Side-chain changes in a minibinder against ribosomal protein bL12

The target is large ribosomal subunit protein bL12 from Shewanella halifaxensis: MSITKDQILEALAAMSVMEVVELIEAMEEKFGVSAAAAVVSGGGEAAAAEEKTEFDVILTSHGANKVAVIKALRGATGLGLKEAKTMAESSPIAVKEAISKEEADALKADLEAAGAEVEIK

The starting binder has 83 residues in three helices: SHETPAERKERRRLFAELILLMKRAAFNIMKLQAQGKDSKAFESALKSIVANVYLAMINKDIDALKEQKARVKELIKEAKAAQ

The predicted pose of the binder on its target:
């Protein structure tokens, strides 16, 4: 073993959260595993009862119109332009979590109108 | 470090889930930052999870991955509650 947890944590200590996202994506590439494939092939948790009261809105793809999707993400999340761009490029990713069905449906409609592919869980 | 094909498939599937969850956590923390709220404890927790996931993949340690999955789910809930 050539590296310890403490050495990794020391390297991470100076990173911004955005840089941590970049590292996570580099880890995905290093180990040769696609998070997008996980959403498609085994993404659903065993469904709870049909009485869910809180929902997550997952951006599965920004589609062909990334700019429009970035604008919609900024409005939905309050993130800055750079962060919203990174969110769009990090799909599949949760945009909003633990929101009502009505809010989830509205957000899904907004993102799909911008050209995104969206899933509610 | 002798791993069966079934264990390798499970480990890689868990890792793919963790990639999604760690990015979810990161974006929830960035939402806190956009609100001007203190996110330092959440950042430290995320960084610990990332380090542990990396090491668990190197060591082929499925149980460690499951532990980090529980940790990152809790981190997401806490970061959302703080918003």
């Amino acid at each position: 073993m050539s590296i310890t947890k403490d050495q990794i944590l020391e390297a991470l200590a100076a990173m911004s959260v955005m840089e941590v996202v970049e590292l996570i994506e580099a880890m995905e590439e290093k180990f040769g595993v696609s998070a997008a494939a996980a959403v498609v092939s085994g993404g659903g948790e065993a469904a709870a009862a049909e009485e869910k009261t809180e929902f997550d809105v997952i951006l599965t793809s920004h589609g062909a119109n990334k700019v429009a999707v970035i604008k919609a993400l900024r409005g939905a999340t309050g993130l800055g332009l750079k962060e919203a761009k990174t969110m769009a490029e990090s799909s599949p990713i949760a945009v909003k979590e633990a929101i009502s069905k009505e809010e989830a449906d509205a957000l899904k409609a907004d993102l799909e109108a911008a050209g995104a592919e969206v899933e509610i869980k | 470090s002798h791993e069966t094909p079934a264990e390798r498939k499970e480990r890689r599937r868990l890792f793919a889930e963790l990639i999604l969850l760690m990015k979810r956590a990161a974006f929830n923390i960035m939402k806190l930052q956009a609100q001007g709220k203190d996110s330092k404890a959440f950042e430290s927790a995320l960084k610990s999870i990332v380090a542990n996931v990396y090491l668990a993949m190197i060591n082929k340690d499925i149980d460690a991955l499951k532990e980090q999955k529980a940790r990152v789910k809790e981190l997401i809930k806490e970061a959302k509650a703080a918003q």

The site combines hydrophobic side chains, including target I8, L12, V17, I24, M27, F31 and M87, with charged ones such as K5 and E97. Binder helix 1 spans much of it, helix 2 lies against the target's N-terminal region, and helix 3 reaches target E97. All structures and binding effects described here are computed, not measured. Each mutant is built on and compared with the baseline, the best design so far, and its changes carry forward only where stated.

The first mutant carries A16V and I29V in helix 1, where A16 grazes target V33 to A35 and A38, and I29 rests on target V17. The predicted affinity class is essentially unaltered. V16 sits more firmly against target V33, A35 and A38, and V29 retains its partner, but losses elsewhere may offset the gain.

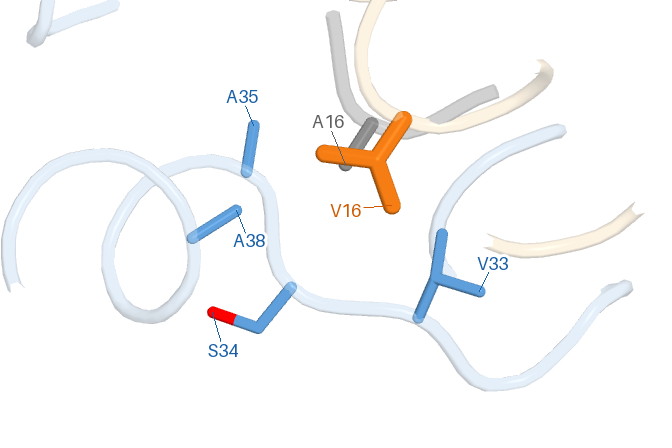
A16V beside target V33, S34, A35 and A38, with the old side chain gray, the new one orange and target residues blue. Dashes in these pictures mark polar contacts in a single prediction; the text counts only contacts that most of the models share.

F15W and I76K replace a ring lying against target M27, E28, F31 and V33 and a helix 3 residue skimming target E97. Should they be adopted, the target is expected to be held about equally tightly. W15 keeps the same partners and K76 forms a salt bridge with target E97, perhaps balanced by binder R12 losing its hydrogen bonds to the target backbone.

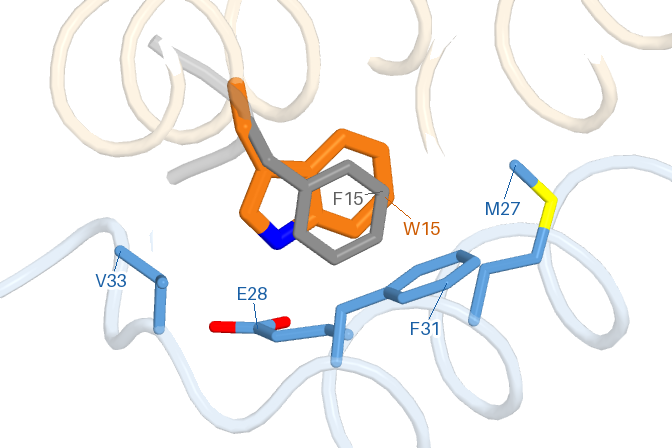
F15W beside target M27, E28, F31 and V33.

F15Y alters the same ring, together with R24K and N52D. Binder R24 pairs with target D56 and E97, while N52 just reaches target K5. With these installed, the binder is predicted to be roughly equivalent. Y15 hydrogen-bonds to the target M27 backbone and D52 pairs with target K5, but K24 loses target D56, suggesting an even trade.

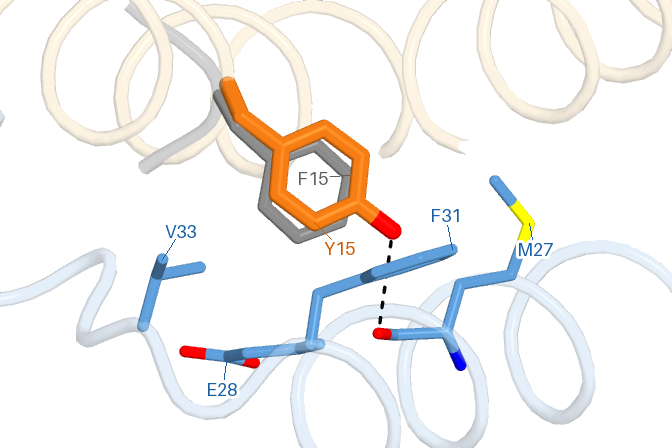
F15Y beside target M27, E28, F31 and V33.

E43L and K47L lie in helix 2. E43 touches target V17, while K47 lies along target L12 and V20 and hydrogen-bonds to the backbone of L12, A13 and M15. Against the baseline, modelled binding is worse. L43 meets target S16 and V17, but L47 keeps only target L12. Its side chain cannot donate hydrogen bonds, a plausible cost.

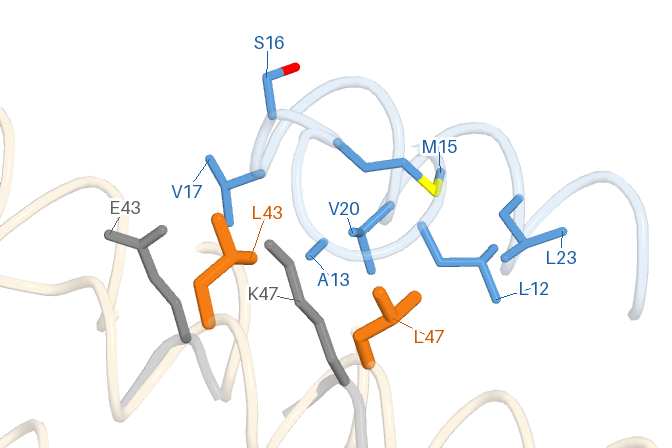
K47L and E43L near target L12, A13, M15, S16, V17 and V20.

L20Y and M30L alter helix 1, where L20 contacts target A35, V39 and P92, and M30 contacts target V17, M18 and E83. The predicted affinity class is improved, and this mutant becomes the baseline. Y20 keeps only target V39, while L30 retains methionine's partners. The contacts do not explain the gain, although the less flexible leucine may be cheaper to fix in place.

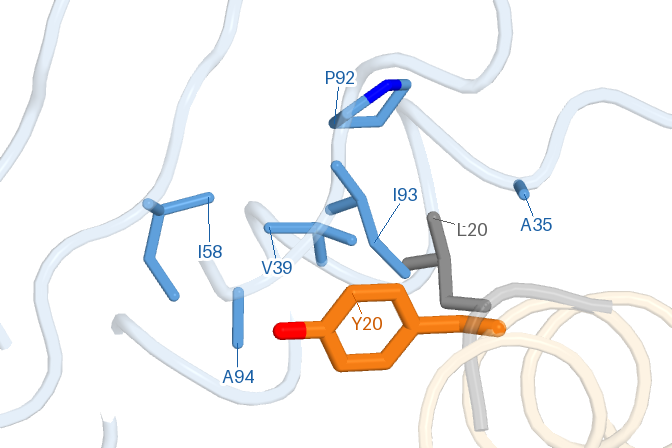
L20Y among target A35, V39, I58, P92, I93 and A94.

E17I, Y20F, F27L and E43V come together. Binder E17, Y20 and E43 touch target A38, V39 and V17 respectively, and F27 nestles among target V21, T86, M87, S90 and I93. If they are adopted, the target is expected to be held more weakly. I17 loosens, F20 adds target I58 and V43 keeps its partner. L27 retains only target M87 and picks up A94 and V95, so leucine may underfill the ring's pocket.

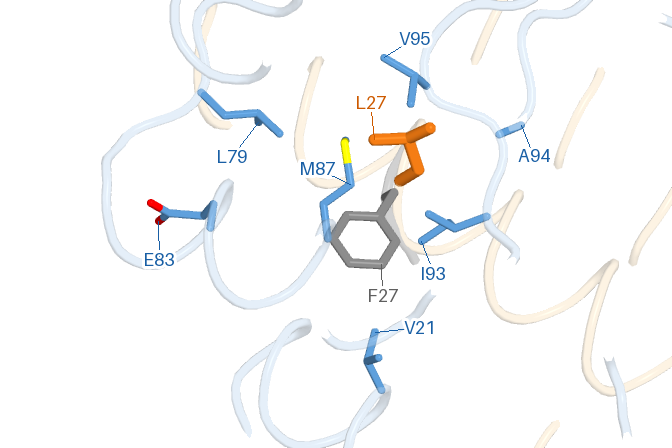
F27L among target V21, M87, I93, A94 and V95.

Y20K and L55I replace the tyrosine on target V39 and a leucine against target K5 and I8. With both installed, the binder is predicted to be inferior. K20 contacts target A35 and V39 and hydrogen-bonds to the P92 backbone, while I55 loses target K5. Either a charge on a nonpolar patch or the altered branching at position 55 could be responsible.

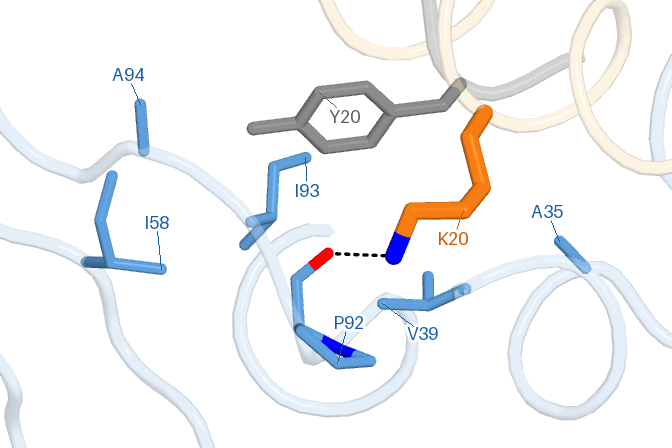
Y20K among target A35, V39, P92 and I93.

F15W, Y20V and M57V affect residues that cover the target patch around M27, target V39 and target F31 respectively. Computed binding is worse than the baseline's. Both valines keep their partners, while W15 loses target E28. Since F15W was tolerated in another combination, the reduced bulk at position 20 or 57 is the likelier cause.

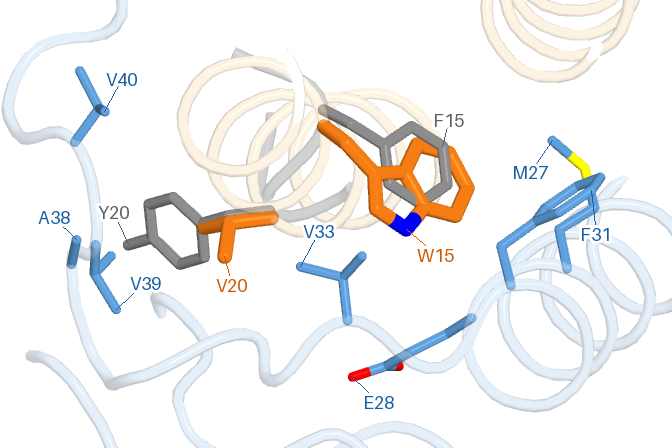
F15W and Y20V near target M27, E28, F31, V33 and V39.

M22V, K23L and F27I alter the middle of helix 1. M22 and K23 contact target I24, K23 also bonds to target E25 and the S90 backbone, and F27 fills the pocket at target M87. The predicted affinity class is severely compromised. The binder cannot be placed reliably, so its new contacts are unknown. Removing polar anchors and the ring together may leave too little to seat the helix.

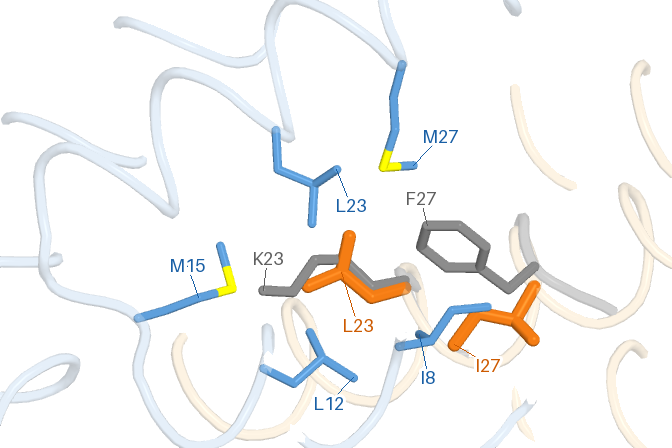
K23L and F27I, with the old binder laid onto the new pose, near target I8, L12, M15, L23 and M27.

Y20L, N28D and K47N replace the ring on target V39, a hydrogen-bond partner of target E97 and the lysine bonded to the target backbone. Should they be adopted, a weaker hold is predicted. L20 regains target A35 and P92, but D28 puts a negative charge beside target E97, and the shorter N47 loses the backbone bonds. Repulsion and lost anchoring probably both contribute.

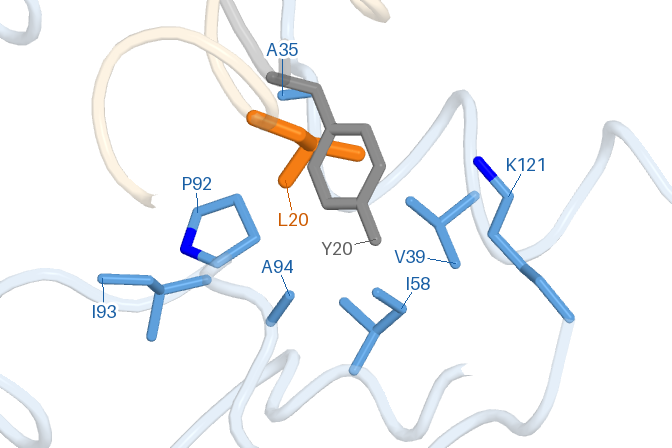
Y20L among target A35, V39, P92 and I93.

A41K, A79I and K80R involve two alanines without stable target contacts and a helix 3 lysine salt-bridged to target E97. With these installed, the binder is predicted to be superior, and all three enter the baseline. R80 rests against target E97 without a salt bridge in this model, and K41 and I79 stay off the interface. The contacts offer no clear explanation, though an effect on the binder's own fold is possible.

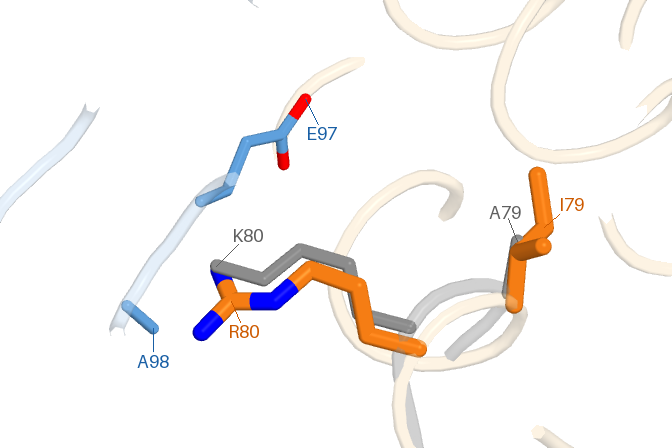
K80R and A79I shown with target E97 and A98.

The next mutant combines I19Y, K47M, V50N and R80V. Binder I19 touches target I24, E28 and A35, K47 bonds to the target backbone, V50 covers target I24 and M27, and R80 meets target E97. Relative to the baseline, modelled binding is worse. Y19 gains a hydrogen bond to target E25 and V80 keeps its partner, but M47 loses the backbone bonds and N50 makes only faint contact. A polar amide probably suits that hydrophobic surface poorly.

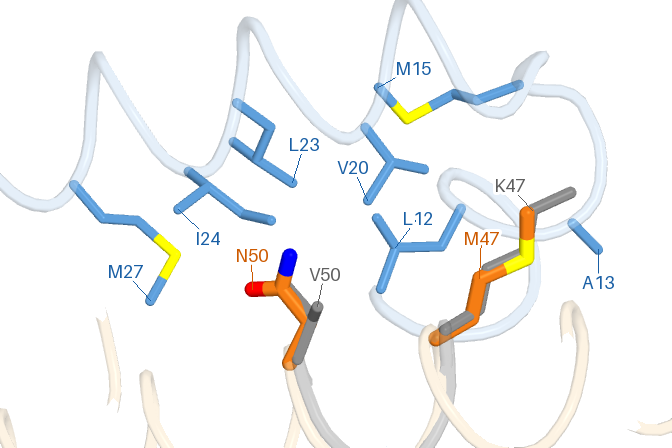
K47M and V50N near target L12, A13, M15, V20, I24 and M27.

K9A and S48N are peripheral, as K9 has no lasting target contact and S48 only brushes target L9. The predicted affinity class is about the same. A9 remains off the interface and N48 grazes target K5 and L9, so neither seems to bear much load.

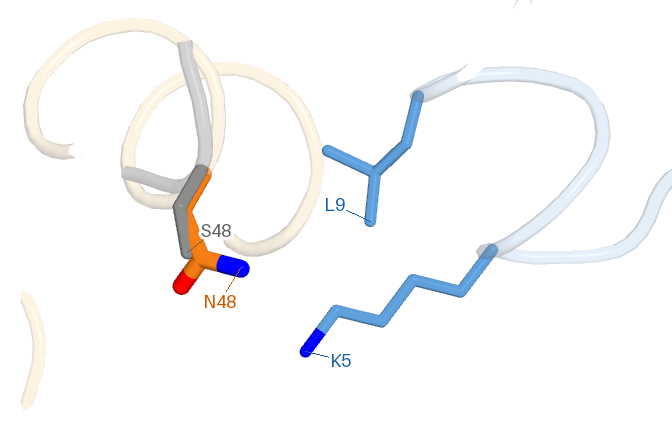
S48N beside target K5 and L9.

L30Y, V53T and R80K replace a leucine against target V17, M18 and E83, a valine on target M27 and the arginine at target E97. If they are adopted, the target is expected to be held far more weakly. Y30 adds target L79 and a hydrogen bond to the M18 backbone, and K80 forms a salt bridge, but T53 nearly loses contact. Bulk at position 30 may shift helix 1, which sheds contacts elsewhere, and threonine brings a hydroxyl to a nonpolar patch.

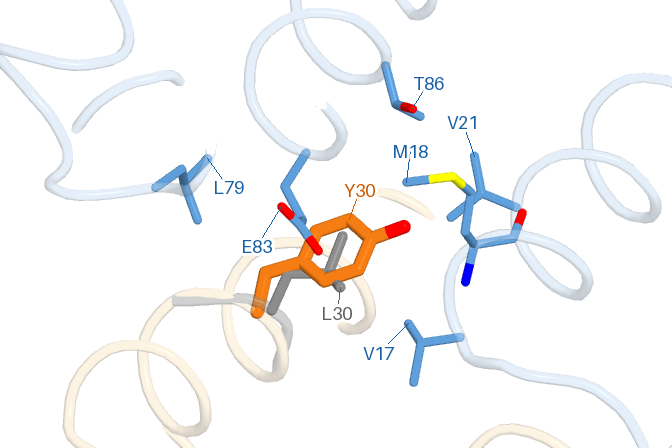
L30Y among target V17, M18, L79 and E83.

M22Y, N52Q and L55E alter residues that respectively touch target I24, hydrogen-bond to target K5 and lie against target K5 and I8. With these installed, the binder is predicted to be greatly inferior. Y22 keeps its partner, Q52 loses the hydrogen bond, and E55 leaves target I8 and scarcely reaches K5. Trading hydrophobic packing for an unpaired charge is a likely contributor.

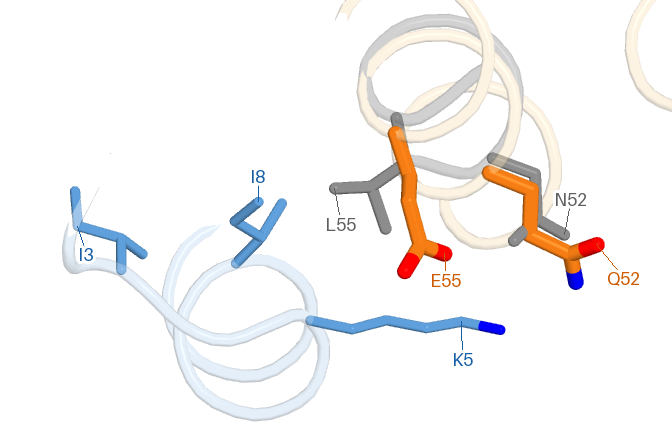
L55E and N52Q near target I3, K5 and I8.

S48N returns with A70K, changing the serine near target L9 and a helix 3 alanine outside the interface. Computed binding is about level with the baseline. N48 again only skims target K5 and L9, and K70 finds no steady partner, consistent with tolerant positions.

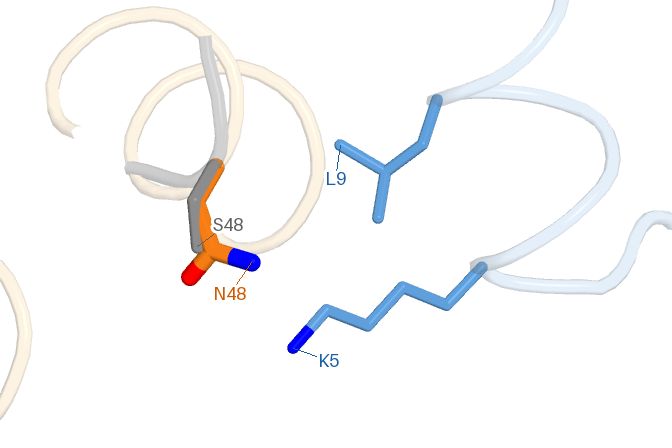
S48N shown with target K5 and L9.

Y20L, S48D, I58M and R80M come next. Binder Y20 now contacts target V39 and I93, S48 lies near target L9, I58 rests on target F31, and R80 on target E97. The predicted affinity class is heavily compromised. L20 meets target I58 and I93, D48 pairs with target K5, and both methionines keep the old partners, while binder N28 loses its bond to target E97. The cause is not isolated, but every mutant that replaces Y20 or R80 fares worse.

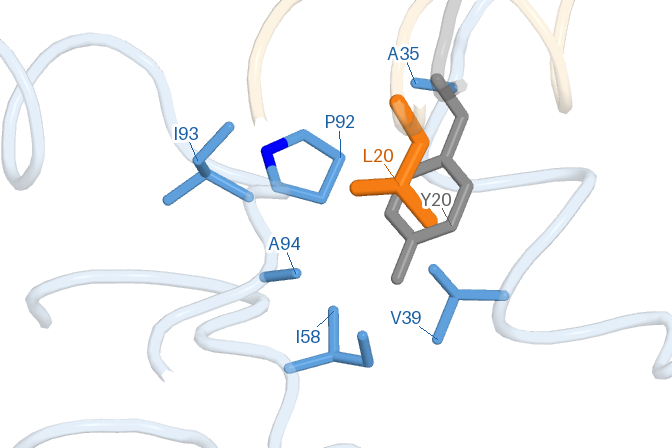
Y20L among target V39, I58, P92, I93 and A94.

F15G joins S48N, I58M and A70K. Binder F15 lies against target M27, E28, F31 and V33, S48 near target L9, I58 on target F31, and A70 off the interface. Should they be adopted, the target is expected to be held slightly more tightly, and all four are kept. G15 only grazes target V33, while the other three positions behave much as before. Binder I19 gains target M27 and V50 gains target L12, so removing the ring may let the helices settle differently.

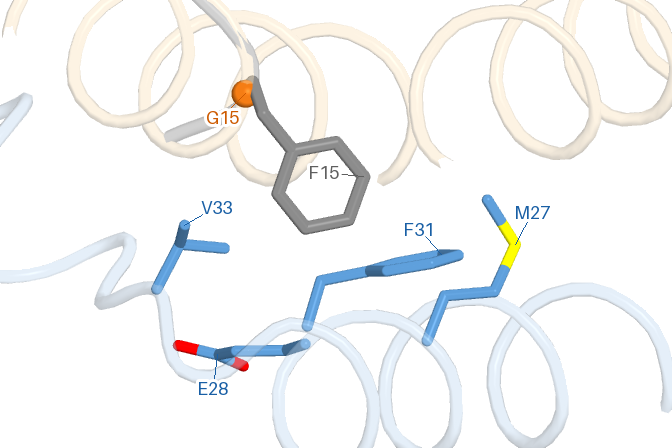
F15G beside target M27, E28, F31 and V33.

This mutant is the best overall, with predicted binding far better than that of the start. It carries F15G, L20Y, M30L, A41K, S48N, I58M, A70K, A79I and K80R: SHETPAERKERRRLGAELIYLMKRAAFNILKLQAQGKDSKKFESALKNIVANVYLAMMNKDIDALKEQKKRVKELIKEIRAAQ

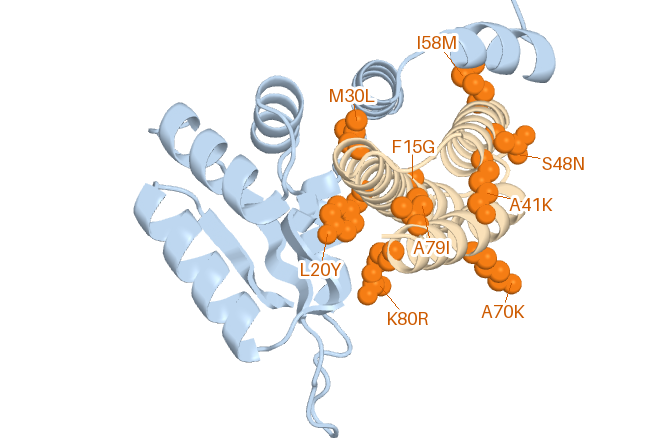
The final complex, with the target pale blue, the binder pale orange and side chains that differ from the start as orange spheres.

Because the changes come in groups, preferences at single positions are inferences. On binder helix 1, the predictions favor tyrosine at 20 against target V39, phenylalanine at 27 in the pocket around target M87, and leucine at 30 on target V17 and M18. On helix 2, they favor hydrophobic side chains at 50, 53, 54, 55, 57 and 58, covering target I8, I24, M27 and F31. They also favor lysines at binder positions 23 and 47 that reach the target backbone, with basic or hydrogen-bonding side chains at 24, 28 and 80 around target E97. Binder position 15 needs no ring, and positions 9 and 70 appear tolerant. The predictions disfavor acids at 28 or 55, polar residues at 50 or 53, aliphatic replacements at 27 and a bulky ring at 30.